Mutating a minibinder against a Natrialbaceae ester cyclase

The target was an ester cyclase from Natrialbaceae: MITTPEENKEIVRKFPEEVISEQNIDLIDEIATEDVIDHHDTFGKTQGREALKETTEYLYEAFSGPSATVKDVVAESNRVAIRWSSRGIHEGEFMGFEPTGKAYVIEVTMFARMKDGKIAERWVLSDTLGMLQQFGVIEQPNS

The starting minibinder was: SKEEELLIILQARYIIYLHKKKYKKTEPGFEENLENAIINLFKDYDISDEFKDEIFEDMRERLKK

Here is the predicted structure of the unmutated complex.
Amino acid sequence: MITTPEENKEIVRKFPEEVISEQNIDLIDEIATEDVIDHHDTFGKTQGREALKETTEYLYEAFSGPSATVKDVVAESNRVAIRWSSRGIHEGEFMGFEPTGKAYVIEVTMFARMKDGKIAERWVLSDTLGMLQQFGVIEQPNS
Amino acid sequence: SKEEELLIILQARYIIYLHKKKYKKTEPGFEENLENAIINLFKDYDISDEFKDEIFEDMRERLKK
Repeated sequence: MITTPEENKEIVRKFPEEVISEQNIDLIDEIATEDVIDHHDTFGKTQGREALKETTEYLYEAFSGPSATVKDVVAESNRVAIRWSSRGIHEGEFMGFEPTGKAYVIEVTMFARMKDGKIAERWVLSDTLGMLQQFGVIEQPNS
Repeated sequence: SKEEELLIILQARYIIYLHKKKYKKTEPGFEENLENAIINLFKDYDISDEFKDEIFEDMRERLKK
């Protein structure tokens, strides 16, 4: 099945808008292929819907009130590039750092390869350095 | 770079987290299997032996909890 670039944009938007912002973990079954490949700067490379759910649920446990706002989406052929801002509060353990109670705002980019109307492969760059600096758990450049 | 090193440390910490969630520390080969998973992570990067030692030191600290 081949979806149009406009249909692909709508599918990919569901990740920040519904999976993240509404914590709709089950939507991953509808928008990602069974063998989806996830290249994430924070989590490394994982494969499969279950691994994608695991990384997503890890973030749900680390942060409260997750909110993602889509800033830009472009698509051509079976490729989608999307940019969003993510907000939340550091209320759980994250990567060995105890919760700080501090809010964050970061920019996230994702490039997705689509297959059969689903995300088959994605490359995610998140601003994890910026997030950790906002929490005060790593040094600022000019401190 | 320091940013690349931070990302590798975070990826290793996630591997540790998943391993602790899936296996009990009392299982035979617990630490050895975790070390092997981290060694596989190193195959994706060009990093020094000194930095590898730092990651294993961090792993052992994480395992004390």

Every structure and effect described here was predicted by computer, not measured.

The first mutant was L10->F + Q11->W + Y17->L. Binder L10 lay against target M95 and L132, Q11 hydrogen bonded to the target's D41 backbone beside F43 and G44, and Y17 rested on target Y58. It was predicted to bind far more weakly than the start, with no reliable placement on the target. Two bulkier neighboring side chains may have crowded the interface.

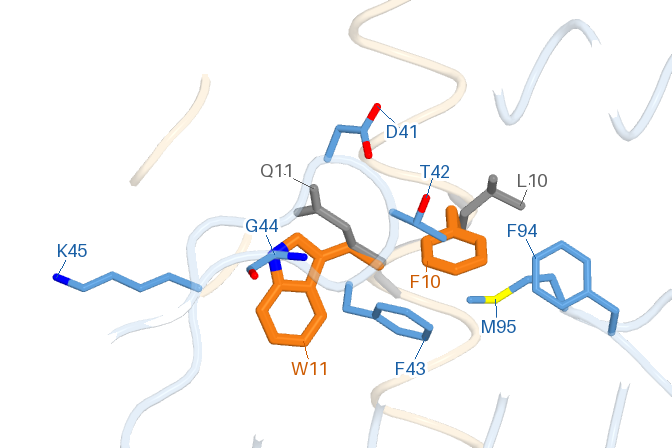
Q11->W and L10->F overlaid on the starting pose near target D41 to G44 and M95, with old side chains gray, new ones orange and target residues blue. Dashes in these pictures mark polar contacts in a single prediction; only those that persist from model to model count as bonds in the text.

Next came R13->N + Y14->F + K22->F. R13 hydrogen bonded to the target's M95 backbone, and K22 grazed target E54. Y14 sat among target F43, T55, Y58 and M95, hydrogen bonding to the T55 backbone. Predicted binding was far weaker, and the complex was too uncertain to read. Asparagine has less reach than arginine and phenylalanine lacks a hydroxyl, so both bonds may have gone.

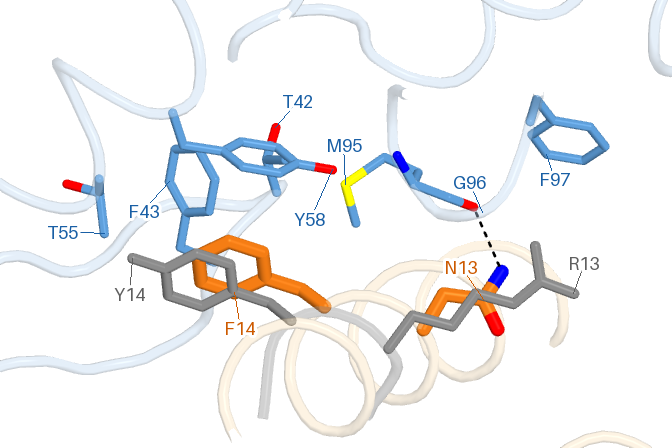
Y14->F and R13->N near target F43, T55, Y58 and M95.

L6->F + Q11->I changed a leucine touching target L129 and I138 and the glutamine bonded to target D41. This mutant was predicted to bind more weakly. F6 additionally reached target F97 and L132, but I11 could not make the hydrogen bond, and Y14 lost target M95. The extra hydrophobic contact apparently did not cover those losses.

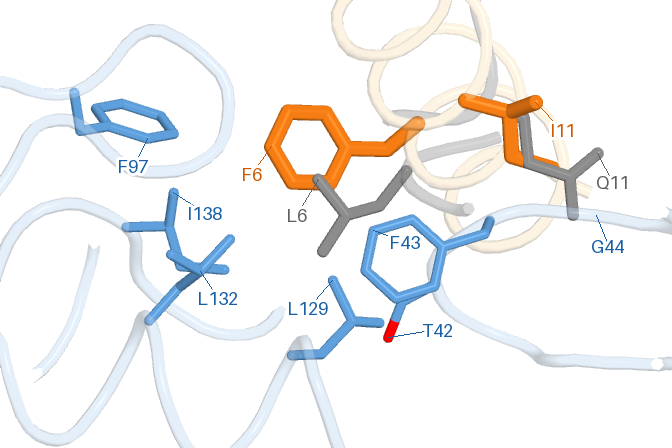
Q11->I and L6->F with target F43, G44, F97, L129, L132 and I138.

In L7->N + L18->R, the old leucines only brushed target D41 and E54, respectively. The pair was predicted to bind more tightly and became the incumbent. R18 formed a salt bridge with E54, while N7 lay loosely by target D41 and T42. Binder L10 and Q11 also engaged T42, the latter backbone to backbone. Polar side chains probably suited these acidic surroundings better than leucine.

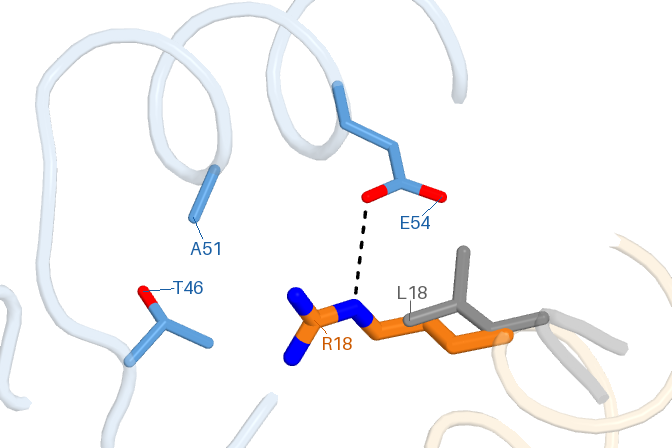
L18->R beside target T46, A51 and E54.

E3->D + K21->I altered a glutamate resting on target L129 and a lysine at the fringe of target E54. The prediction was weaker binding than the incumbent's. D3 kept L129 and I21 leaned on E54, but the backbone bond between Q11 and target T42 disappeared, as did some hydrophobic contact. Removing a positive charge near E54 may also have hurt.

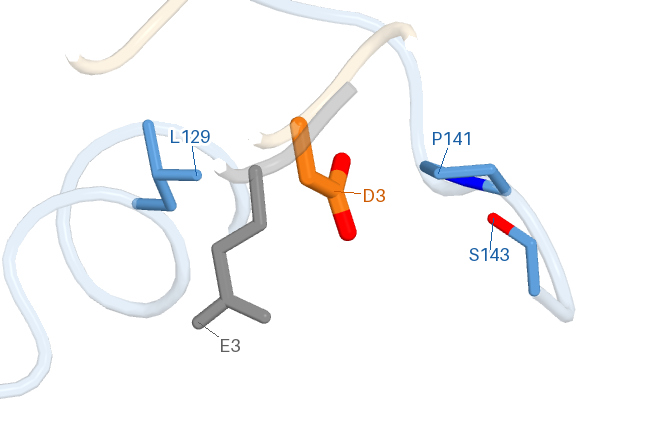
E3->D near target L129 and P141.

L6->Y + Q11->M + R13->P replaced the leucine now against target L129 and L132 and the residues bonded to the target backbone at D41, T42 and M95. Binding was predicted to be far weaker, and no dependable arrangement emerged. Proline likely disrupted the binder's first helix, and methionine cannot reproduce glutamine's amide hydrogen bonding.

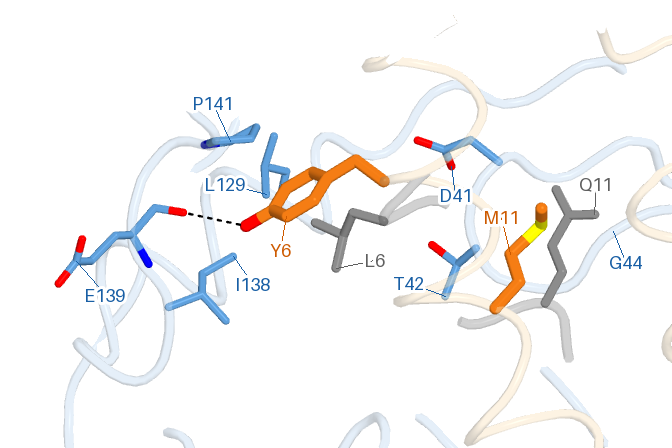
Q11->M and L6->Y near target D41, T42, G44, L129 and I138.

L6->I + Y14->K changed that same leucine and the tyrosine nestled among target F43, T55, Y58 and M95. This mutant was predicted to bind far more weakly and had no trustworthy pose. The likelier cause was lysine, which would put a charge into a largely hydrophobic site while giving up the ring.

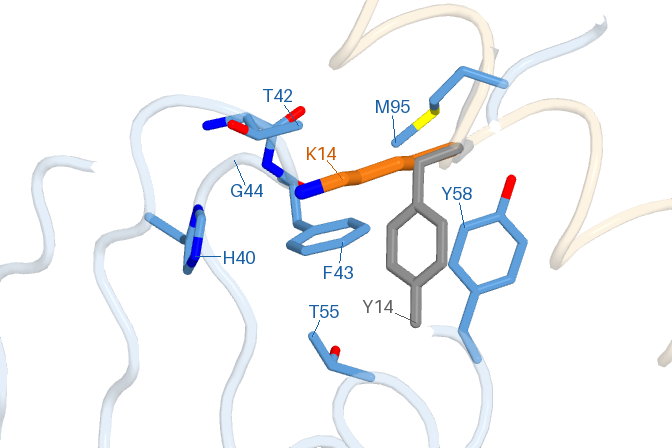
Y14->K overlaid on the incumbent's pose among target F43, T55, Y58 and M95.

L6->F + L10->I + R18->W involved L6 on target L129 and L132, L10 on target T42, M95 and T128, and R18 paired with target E54. Far weaker binding was predicted. F6 picked up T128 while I10 lost it, and W18 touched E54 without a salt bridge. Q11 lost its backbone bond to T42 and Y14 its packing against target T55, suggesting that the helix sat less snugly.

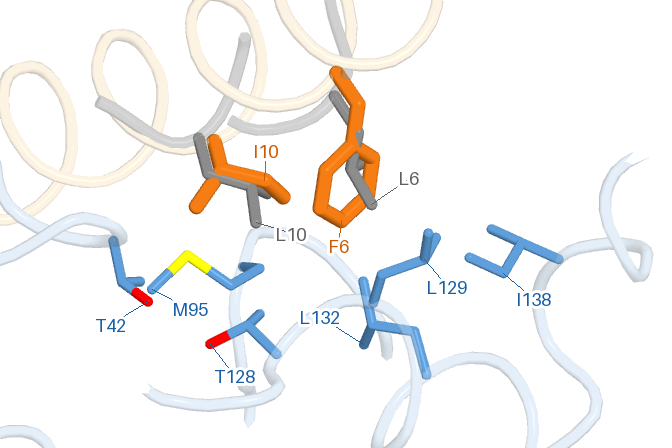
L6->F and L10->I with target T42, M95, T128, L129 and L132.

Q11->M + R18->Y swapped out the side chains that bonded to the target's D41 backbone and E54. The result was again predicted to bind far more weakly. With no credible complex to inspect, I could only infer that losing both polar interactions together was too costly.

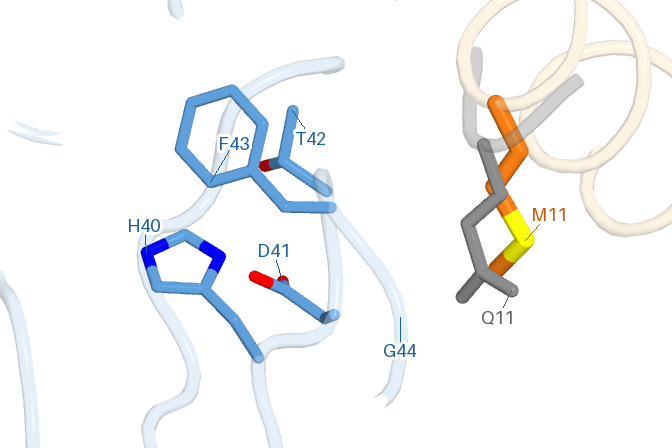
Q11->M alongside target H40 to G44.

N7->G + R62->Y changed two light contacts, N7 with target D41 and T42, and R62, in the binder's third helix, with target G96. Predicted binding weakened. Y62 settled against G96 and binder K65 bonded to that residue's backbone, but G7 lost T42 and L6 lost target L132. Glycine's poor helix propensity may have outweighed the gains.

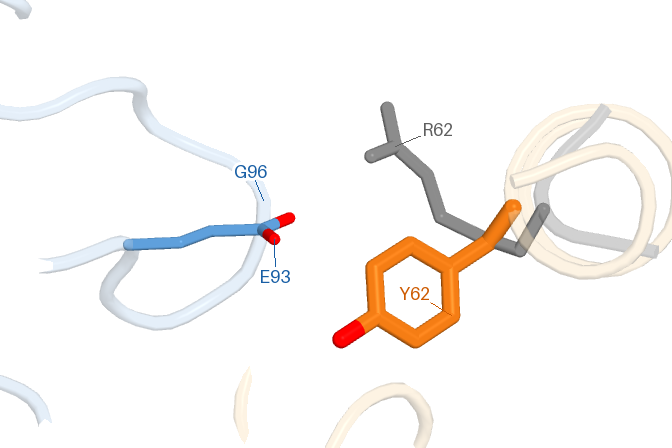
R62->Y near target E93 and G96.

E3->A + R18->M removed the glutamate on target L129 and the arginine paired with target E54. This mutant was predicted to bind about as tightly as the incumbent, which stayed. A3 hardly reached L129, M18 touched E54 without ion pairing, and hydrogen bonds from Q11 to target T42 and Y14 to target T55 vanished. Either those interactions were dispensable here, or removing an acid near target D41 compensated.

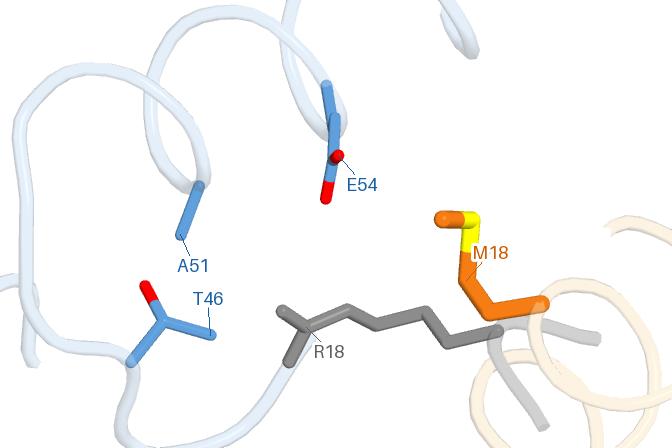
R18->M beside target T46, A51 and E54.

In K2->L + L6->V + K25->P, neither lysine had a consistent partner, while L6 touched target L129 and L132. Tighter binding was predicted, making this the new incumbent. V6 kept only L129, and L2 and the loop residue P25 made no stable contact. N7 closed onto target D41, though E3 also neared that like charge. The contacts did not clearly explain the gain; a smaller residue 6 or a stiffer loop might have helped.

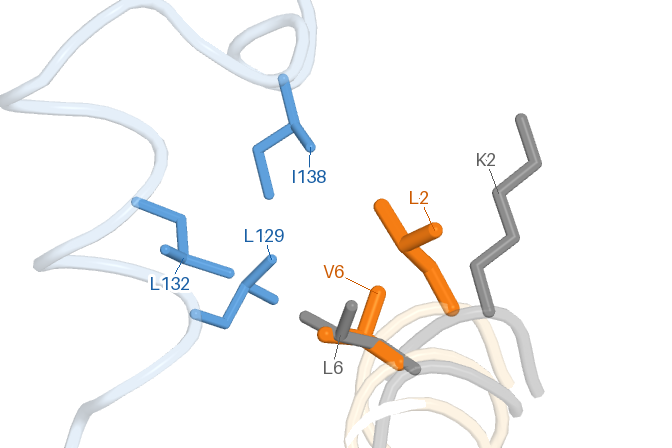
L6->V and K2->L near target L129, L132 and I138.

V6->W + R18->N replaced the valine on target L129 and the arginine bridging to target E54. The mutant was predicted to bind more weakly. W6 spread over target F97, L129 and I138, but N18 had no lasting partner and Y14 lost its bond to the target's T55 backbone. Asparagine was probably too short, and the large ring may have displaced the helix.

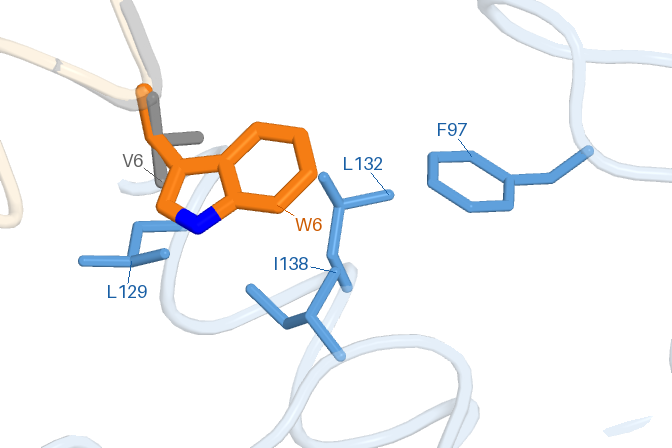
V6->W with target F97, L129, L132 and I138.

N7->Q + Y14->F lengthened the residue against target D41 and removed the hydroxyl from the tyrosine bonded to target T55. Predicted binding came out weaker. Q7 still touched D41 and F14 kept the ring's neighbors, but the hydrogen bonds to T55 were gone. That suggested a useful role for the hydroxyl, although Q7 may have contributed.

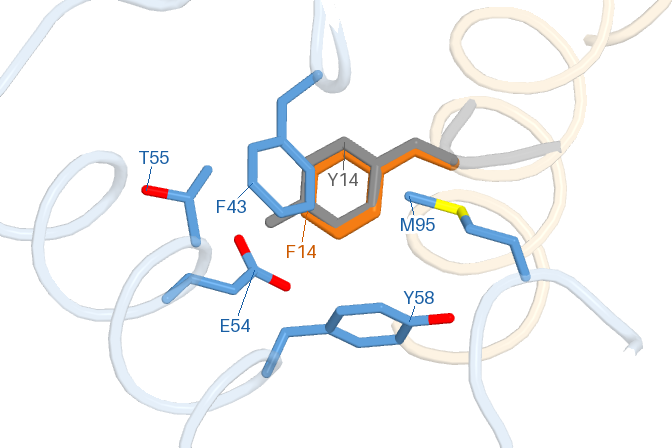
Y14->F among target F43, T55, Y58 and M95.

For Y17->I + R62->F, the tyrosine had rested on target Y58 and the arginine had skimmed target G96. The pair was predicted to bind more tightly and took over as incumbent. I17 touched both Y58 and target M95, F62 covered M95 and G96, and binder K65 bonded to the G96 backbone. Enclosing the methionine with hydrophobic groups from two helices plausibly explained the gain.

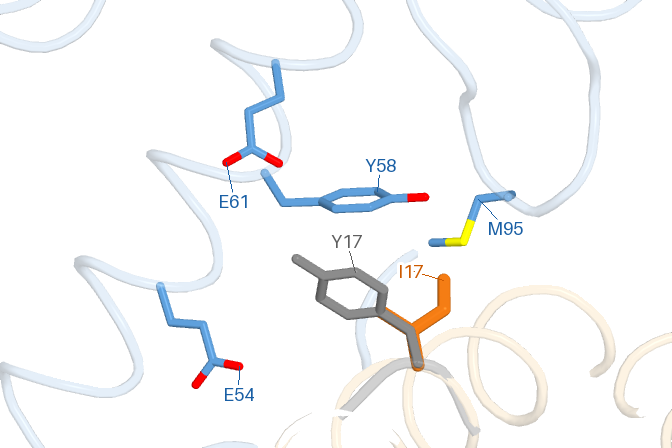
Y17->I near target Y58 and M95.

K22->R + I55->V + E57->K changed binder residues with no regular target contact. Predicted binding was essentially unchanged, and the incumbent was kept. The replacements also stayed clear of the target, which probably explained the indifference.

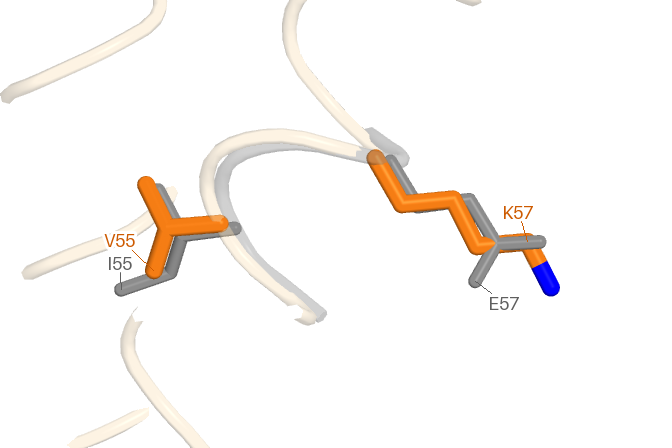
E57->K and I55->V, with no target residue close enough to show.

Y14->I + I17->Q + K21->L altered the tyrosine bonded to target T55, the isoleucine on target Y58 and M95, and a lysine just reaching target E54. It was predicted to bind far more weakly, with no convincing docked position. Losing the ring while making its neighbor polar likely undid the hydrophobic center of the interface.

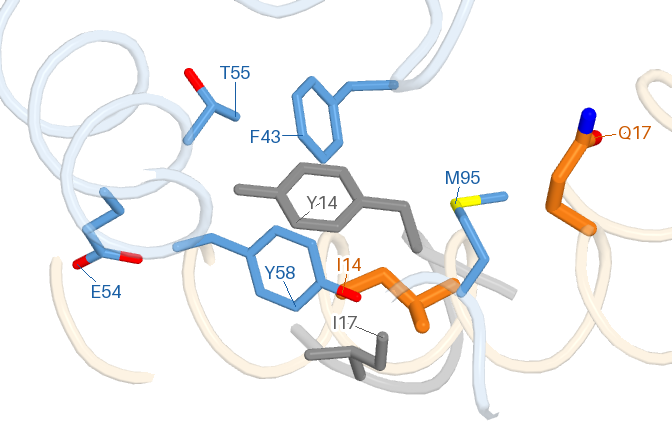
Y14->I and I17->Q near target F43, T55, Y58 and M95.

The best design carried K2->L + L6->V + L7->N + Y17->I + L18->R + K25->P + R62->F and was predicted to bind far more tightly than the start. In its confidently modelled complex, L2 reached target L129 and P141, and V6 touched target I138.

Its sequence was: SLEEEVNIILQARYIIIRHKKKYKPTEPGFEENLENAIINLFKDYDISDEFKDEIFEDMREFLKK

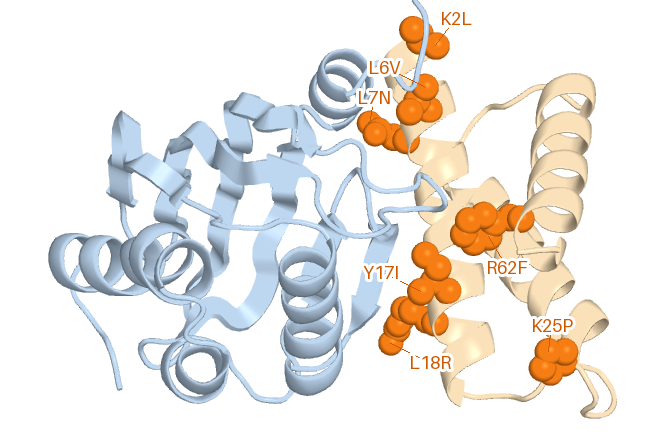
The final complex, with the target pale blue, the binder pale orange and side chains that differ from the start as orange spheres.

Since mutations always came in groups, individual preferences remained inferences. The predictions favored a first helix anchored by Y14, with its ring among target F43, Y58 and M95 and its hydroxyl at T55, and by Q11, bonded to the target backbone at D41 and T42. Around target M95 they favored hydrophobic L10, I17 and F62, with R13 and K65 bonding to the backbone of the target's M95 and G96. At the edges, they favored a small hydrophobic residue 6, asparagine at 7 by target D41, and a long side chain at 18 by target E54, where arginine served but its charge did not appear essential. They disfavored mutants that replaced Q11 or Y14, put an aromatic at 6 or 18, or placed proline or glycine inside the binding helix.